Designing a nanobody against the bacterial UPF0235 protein H7K38_20030

This site on the bacterial UPF0235 protein H7K38_20030 mixes hydrophobic side chains with acidic residues and glycine-containing loops. Covering nonpolar surface is generally favorable, but taking water from a carboxylate or backbone group is costly unless another partner replaces it. A binder has to balance the two.

Target sequence: MADIVVVTVKPGSRKGPLVETGPDGELTIYVREPAVDGKANAAVTRLLADHLGLPKSRVALVSGATSRQKRFRVT

Starting nanobody sequence: QWQLVESGGGLVQAGGSLRLSCTASGFTFSKNPMGWYRQTAGNEREWVAFINIKGKTNYADSVKGRFTISRDNAKNTVYLQMNSLKPEDTAVYYCAALVLLSSPSSWGQGTPVTVSS

Computed backbone of the complex, before any changes:
């Protein structure tokens, strides 16, 4: 079963590494990595996988590579 | 088809306790993080609690220390133990899998909780 999780990403943040859940359940993921050459994307993928309790191989970015709003497939 | 059935709600006096249950079918429960949400009339649903597939938990600030989420994968069931209930906790309570939050049709009917002063 493949499912989509949408997250908001705050790259280059001293708050990171952090996964924060907002009042309506939306996830904001703070990473220290800059929004450069996919570094933030890789860090976000790892933090999301850890948050869900899944191995990283089950979490893949599917859209929003250059966007603060990113969509991940979870298998 | 995925189904989620909430139960255990009712009327309770402030300071009391309730235990909510949510039974899932039609998906692999043990491979999905689960959460509880609540909604009052005229407002958007508010996140309450989250449990990942390894059992790590997280809570909204308004319920920390009073509510406990847990899961029983053998029974495909997630629980919400609600202690020290306040009138502000009055709402219809819903469970959801994280994956179902990105799908608009997956909410159950909910279980109403009323906390009287």
């Amino acid at each position: 079963m493949a499912d989509i999780v949408v997250v908001t990403v705050k790259p280059g943040s001293r708050k990171g590494p952090l996964v924060e859940t907002g009042p309506d359940g939306e996830l904001t993921i703070y990473v220290r990595e800059p929004a450069v050459d996919g570094k933030a994307n890789a860090a976000v993928t790892r933090l999301l996988a850890d948050h869900l309790g899944l191995p990283k191989s089950r979490v893949a970015l599917v859209s929003g590579a250059t966007s603060r709003q990113k969509r991940f497939r979870v298998t | 088809q995925w189904q989620l059935v909430e139960s255990g709600g009712g009327l309770v006096q402030a300071g009391g306790s309730l235990r909510l249950s949510c039974t899932a079918s039609g998906f692999t429960f043990s491979k999905n993080p689960m959460g509880w949400y609540r909604q009052t009339a005229g407002n958007e649903r508010e996140w309450v609690a989250f449990i990942n597939i390894k059992g790590k938990t997280n809570y909204a600030d308004s319920v920390k220390g009073r509510f406990t989420i847990s899961r029983d994968n053998a029974k495909n069931t997630v629980y919400l133990q609600m202690n020290s209930l306040k009138p502000e906790d009055t709402a219809v309570y819903y469970c959801a899998a994280l994956v179902l939050l990105s799908s608009p049709s997956s909410w159950g009917q909910g279980t109403p909780v009323t906390v009287s002063s």

All structures here are computed, and every outcome is a prediction drawn from a modelled interface rather than a measurement. Residues are numbered sequentially along each chain, not by an antibody scheme. Each design is compared with the parent, the best design so far. CDR1, CDR2 and CDR3 are the nanobody's variable loops.

What happens when the binder's CDR2 takes two replacements, Asn52 to Arg and Lys54 to Thr?

Prediction: The pair is strongly deleterious. In the parent, Asn52 hydrogen-bonds to the backbone of target His51 and rests against target Leu52 at the end of a helix, while Lys54 lies against target Gly53. The variant cannot be placed reliably. Arginine may be too long to reproduce that bond, but the two effects are not separated.

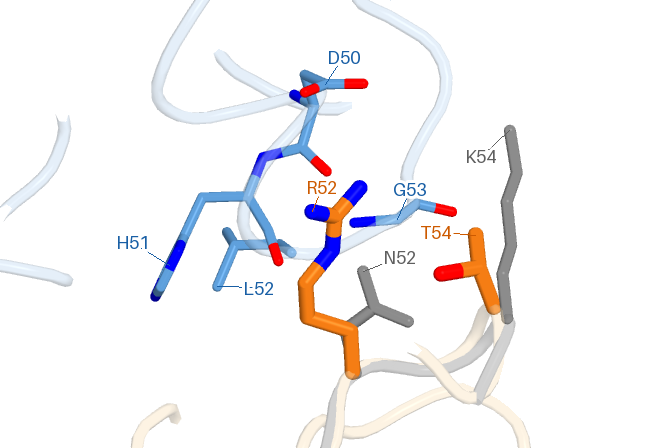
Asn52 to Arg and Lys54 to Thr are overlaid on the parent's pose, with old side chains gray, new ones orange, and target Asp50, His51, Leu52 and Gly53 blue. The close-ups each come from a single predicted structure, whose polar contacts are dashed; the text counts only contacts that most of the models share.

How does the binder fare with Lys31 to Ser in CDR1 and Ser102 to Ala in CDR3?

Prediction: The modelled interface deteriorates. Lys31 grazes target Leu54 and Arg58, whereas serine brushes only Leu54. Ser102 sits against target Ile4 and hydrogen-bonds to its backbone, while alanine, lacking a hydroxyl, keeps only a faint contact. Either loss could contribute.

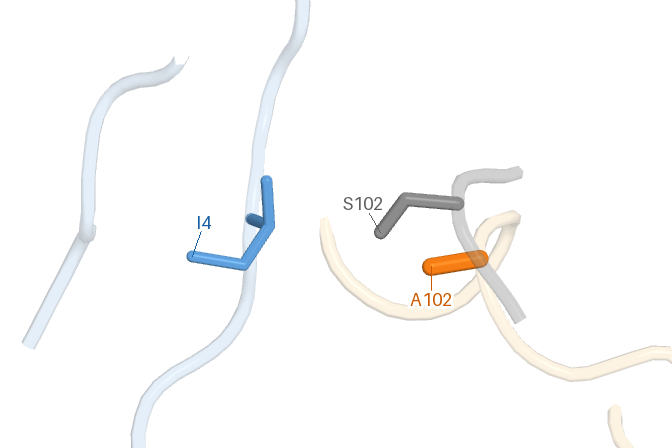
Binder Ser102 to Ala is shown beside target Ile4.

What follows from changing binder Ile53 to Phe in CDR2?

Prediction: The interface deteriorates sharply, leaving no dependable model of the complex. Ile53 shares a backbone-to-backbone hydrogen bond with target Leu52 and fits against the target loop at Gly53 and Leu54. A bulky aromatic ring may prevent the two backbones from approaching so closely.

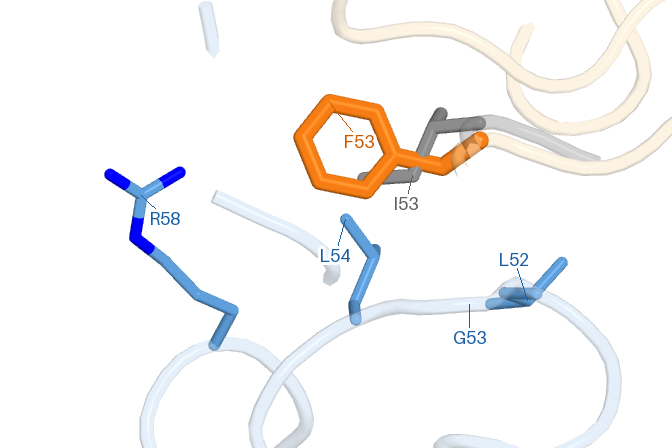
Binder Ile53 to Phe is shown with target Leu52, Gly53, Leu54 and Arg58.

What is the effect of Val99 to Asn in the binder's CDR3?

Prediction: This replacement is highly deleterious. Val99 leans on Asp3 in a target strand, and with asparagine the binding arrangement becomes uncertain. Although aspartate is charged, hydrophobic target residues lie nearby, so an amide may give up water here without finding suitable partners.

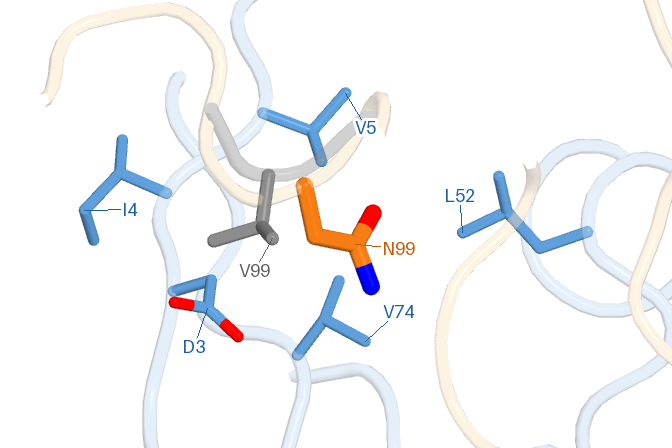
Binder Val99 to Asn is overlaid on the parent's pose near target Asp3, Val5, Leu52 and Val74.

How do binder Pro33 to Ser in CDR1 and Ser102 to Asn in CDR3 act together?

Prediction: They are strongly deleterious. The parent has Pro33 against target Leu52 and Ser102 bonded to the backbone of target Ile4, but the variant's contacts cannot be assigned. Exchanging a rigid, nonpolar ring for polar serine could loosen CDR1 or suit the leucine poorly, though this design does not isolate that change.

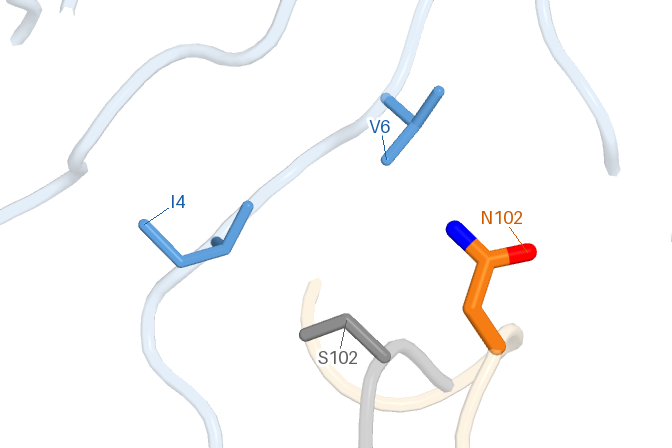
Binder Ser102 to Asn appears beside target Ile4 and Val6.

What if the binder combines Pro33 to Val with Val99 to Ser?

Prediction: The modelled interface deteriorates greatly. The original residues meet target Leu52 and Asp3, respectively, and the variant finds no convincing position. Valine at 33 stays nonpolar but changes the shape, while serine at 99 trades hydrocarbon surface for a hydroxyl. Either could be responsible.

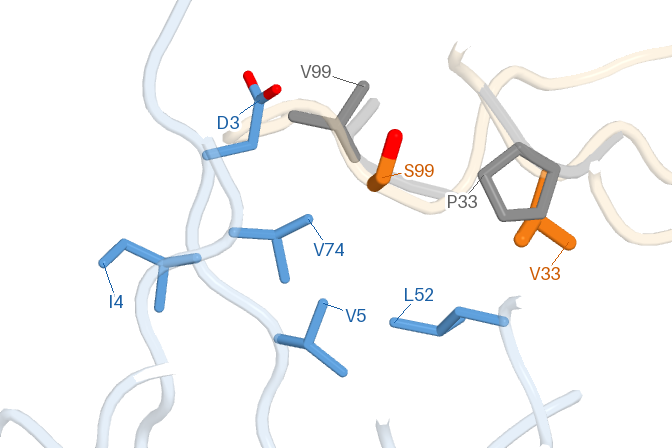
Binder Pro33 to Val and Val99 to Ser are superimposed on the parent's pose near target Asp3, Val5, Leu52 and Val74.

What comes of Asn52 to Ser with Lys54 to Asn in the binder's CDR2?

Prediction: The effect is severely deleterious. Both replacements alter residues that meet the target from His51 to Gly53, and no trustworthy complex emerges. Serine can form hydrogen bonds but may be too short to reach the target His51 backbone. Losing lysine's contact with Gly53 may also matter.

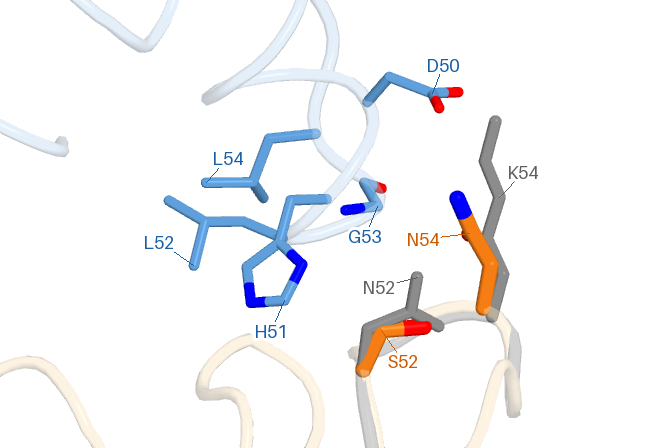
Binder Asn52 to Ser and Lys54 to Asn are laid over the parent's pose beside target Asp50 through Leu54.

What follows from changing binder Ile53 to Val?

Prediction: The modelled interface improves, and this design becomes the parent. Valine keeps the backbone hydrogen bond to target Leu52 and the fit against Gly53 and Leu54. Elsewhere, binder Ser102 loses its hold on target Ile4. The contacts do not explain the gain, although a smaller branched side chain may sit more easily against this loop.

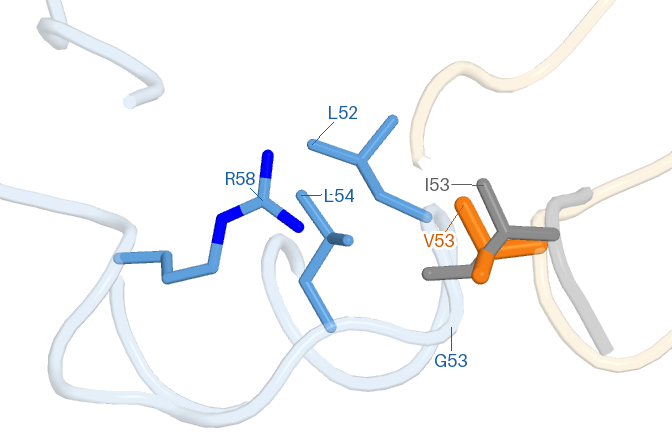
Binder Ile53 to Val is shown with target Leu52, Gly53, Leu54 and Arg58.

How do binder Pro33 to Ala and Ser102 to Asn act together?

Prediction: The pair is beneficial, and both replacements join Val53 in the parent. Ala33 touches target Leu52 more lightly than proline does. Ser102 has no stable partner by this stage, whereas Asn102 brushes target Val6 and Glu26. Such faint contacts do not establish which replacement helps. Asn102 also occurs in the deleterious design carrying Ser33 and Ile53, so the accompanying residues evidently matter.

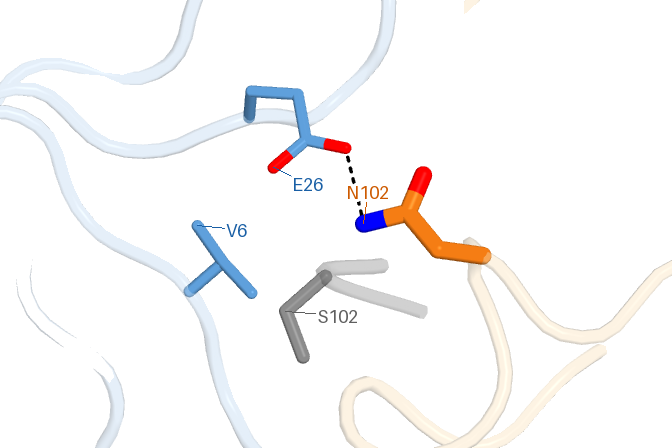
Binder Ser102 to Asn is shown near target Val6 and Glu26, with the old binder laid onto the new pose.

What do Leu101 to Tyr and Ser106 to Glu do in the binder's CDR3?

Prediction: They are deleterious, so the parent stands. Leu101 skims target Gly25 and Glu26, while tyrosine presses against Glu26, and binder Lys31 gains a backbone hydrogen bond to target Arg58. Position 106 has no lasting target contact either way. The added contacts do not account for the decline; extra negative charge facing an acidic site is one possible cause.

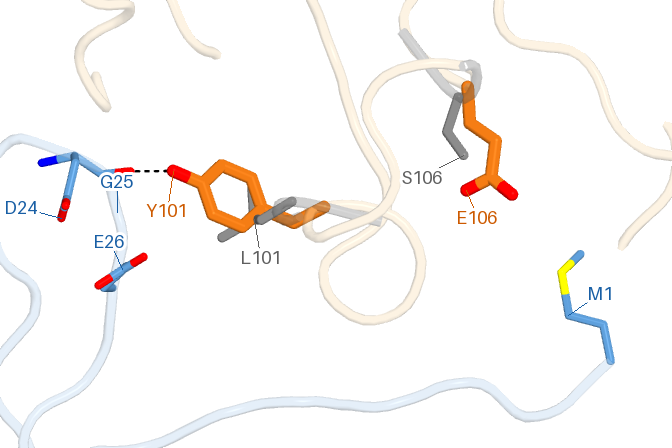
Binder Leu101 to Tyr and Ser106 to Glu appear with target Met1, Asp24, Gly25 and Glu26.

How does the binder respond to Ala33 to Val with Val53 to Pro?

Prediction: The interface deteriorates severely, and the binder's placement is unresolved. In the parent, Ala33 grazes target Leu52, and Val53 bonds to that residue backbone to backbone. Proline lacks an amide hydrogen and restricts the chain, so it could disrupt this bond. Crowding by Val33 is also possible.

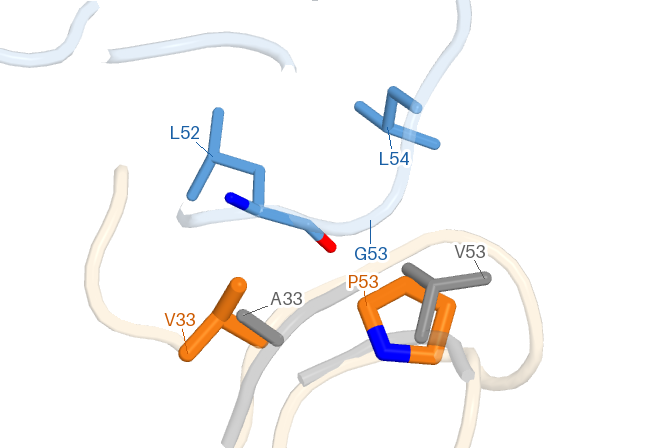
Binder Ala33 to Val and Val53 to Pro are overlaid on the parent's pose near target Leu52, Gly53 and Leu54.

What if binder Ala33 to Val is paired with Val99 to Ser?

Prediction: This combination is strongly deleterious. The parent's Ala33 lies near target Leu52, and its Val99 now contacts both target Asp3 and Val74. The variant yields no reliable arrangement. As with asparagine, a polar residue at 99 may suit this patch poorly, but serine is never tested apart from Val33.

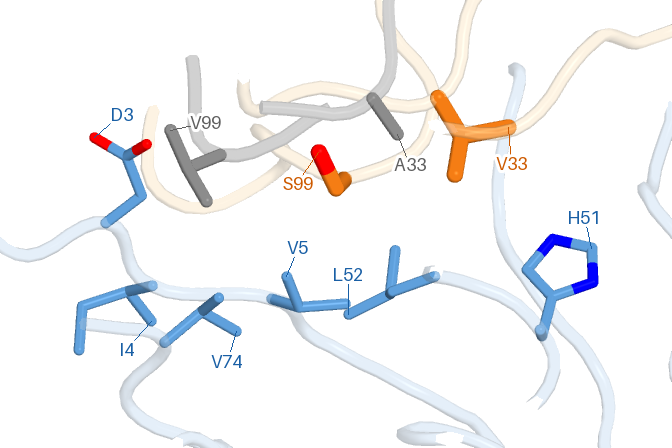
Binder Ala33 to Val and Val99 to Ser are shown with target Asp3, Val5, His51, Leu52 and Val74.

What is the effect of Phe50 to Leu in the binder's CDR2?

Prediction: The modelled interface deteriorates. Both side chains rest against target His51. The variant even adds contacts, from binder Ala33 and Leu98 to target Leu52 and from binder Val99 to target Val5. A plausible inference is that a flat aromatic ring complements histidine better than a branched chain does.

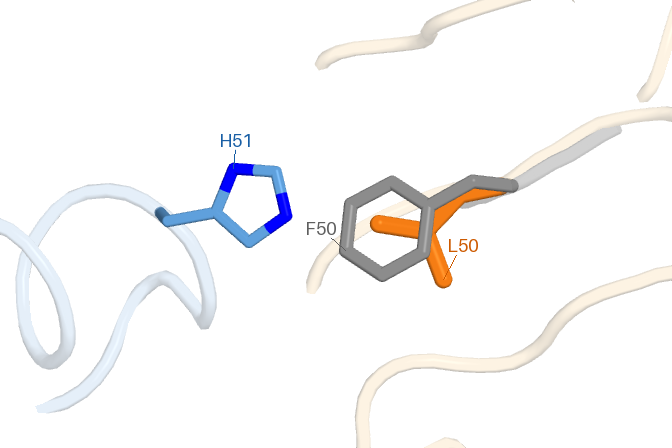
Binder Phe50 to Leu is shown against target His51.

How does binder Phe50 to Met compare with the parent?

Prediction: The replacement is deleterious. Methionine still meets target His51, and binder Ala33 settles against target Leu52, but binder Leu98 loses its contact with target Val5. Neither flexible methionine nor leucine matches phenylalanine, which suggests that hydrophobicity alone is insufficient here.

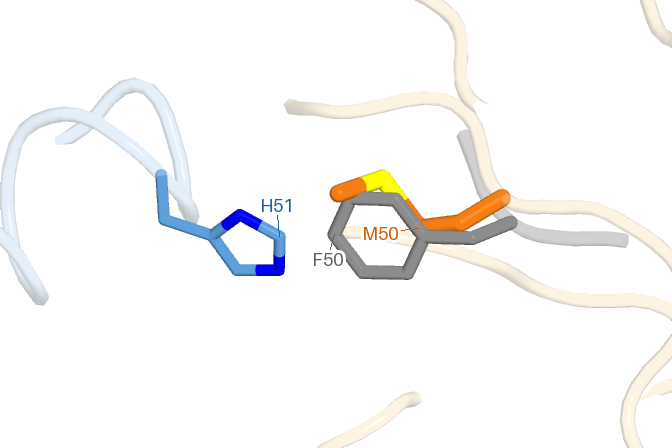
Binder Phe50 to Met is shown against target His51.

What happens with Asn58 to Tyr in the binder's CDR2?

Prediction: A large deterioration follows. Asn58 makes only glancing contact with target Thr21, yet the tyrosine variant cannot be positioned with confidence. That contact alone does not explain the effect, but there may be too little room for a large ring.

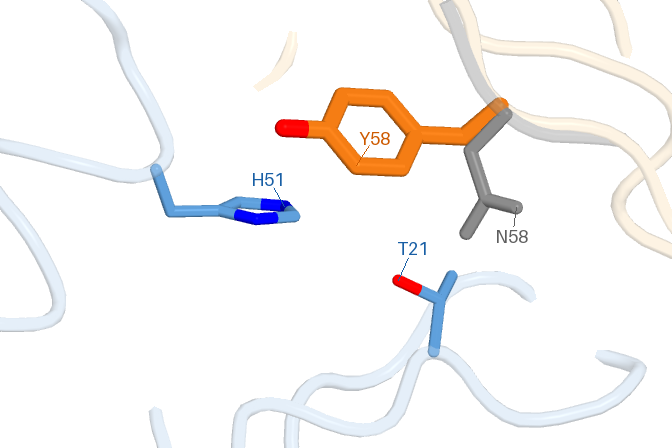
Binder Asn58 to Tyr appears with target Thr21 and His51.

What does Leu101 to His do in the binder's CDR3?

Prediction: It is deleterious. Histidine skims target Gly25 and Glu26 just as leucine does, while binder Leu98 no longer rests on target Val5. The cost may therefore be indirect, through a shift in how CDR3 sits.

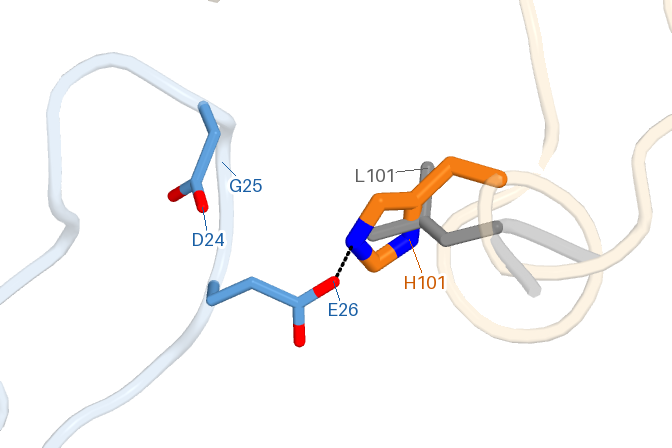
Binder Leu101 to His is shown beside target Asp24, Gly25 and Glu26.

How does the binder fare with Asn52 to Lys?

Prediction: The modelled interface deteriorates sharply. Asn52 bonds to the target His51 backbone and contacts target Leu52, whereas the lysine variant has no well-defined placement. This single replacement shows that position 52 is sensitive in its own right. A short, neutral amide seems to fit the helix end, consistent with the arginine and serine designs.

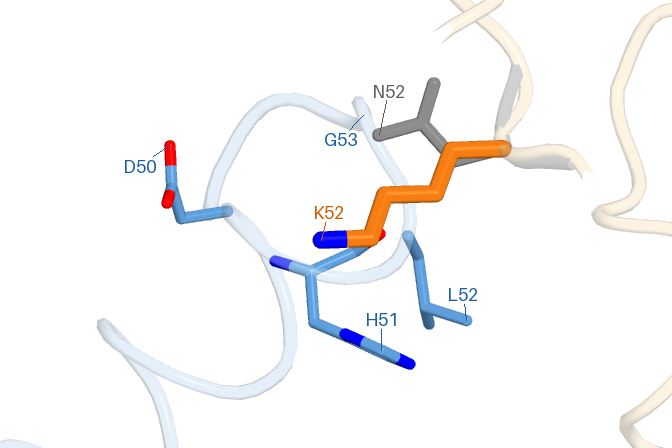
Binder Asn52 to Lys is overlaid on the parent's pose beside target Asp50, His51, Leu52 and Gly53.

The best design overall carries Pro33 to Ala, Ile53 to Val and Ser102 to Asn. It is predicted to be far better than the starting nanobody, with an interface modelled at moderate confidence.

Final nanobody sequence: QWQLVESGGGLVQAGGSLRLSCTASGFTFSKNAMGWYRQTAGNEREWVAFINVKGKTNYADSVKGRFTISRDNAKNTVYLQMNSLKPEDTAVYYCAALVLLNSPSSWGQGTPVTVSS

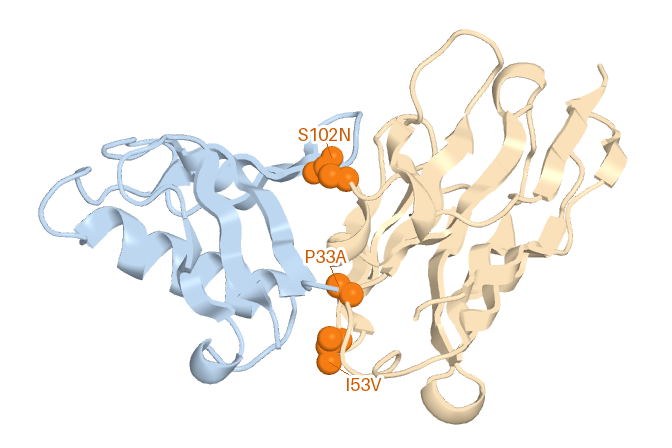
The whole final complex shows the target in pale blue and the binder in pale orange, with the side chains of binder Ala33, Val53 and Asn102 as orange spheres.

The predictions favor a binder whose CDR2 fits closely around the target's helix end and the following loop. That means aromatic Phe50 against target His51, the short amide of Asn52 bonded to the His51 backbone, and compact Val53 bonded backbone to backbone with target Leu52 while covering Gly53 and Leu54. Binder Lys54 also meets target Gly53, though it is never changed alone.

In CDR3, the models favor nonpolar contact with the target's strands, with binder Val99 on target Asp3 and Val74 and binder Leu98 on target Val5. Framework Trp47 lies against target Thr21 and Gly25 and shares a backbone hydrogen bond with target Pro23. Neither Trp47 nor Leu98 is varied, so their roles rest on modelled contacts. Binder Ala33 and Asn102 are favored as a pair, with Leu101 retained.

The predictions argue against long, positively charged side chains at binder position 52, large rings at 53 or 58, polar residues at 99 and loss of the ring at 50. Valine at 33 and proline at 53 are suspect, though tested only in combinations. Additional contacts alone do not ensure better predicted binding to this target.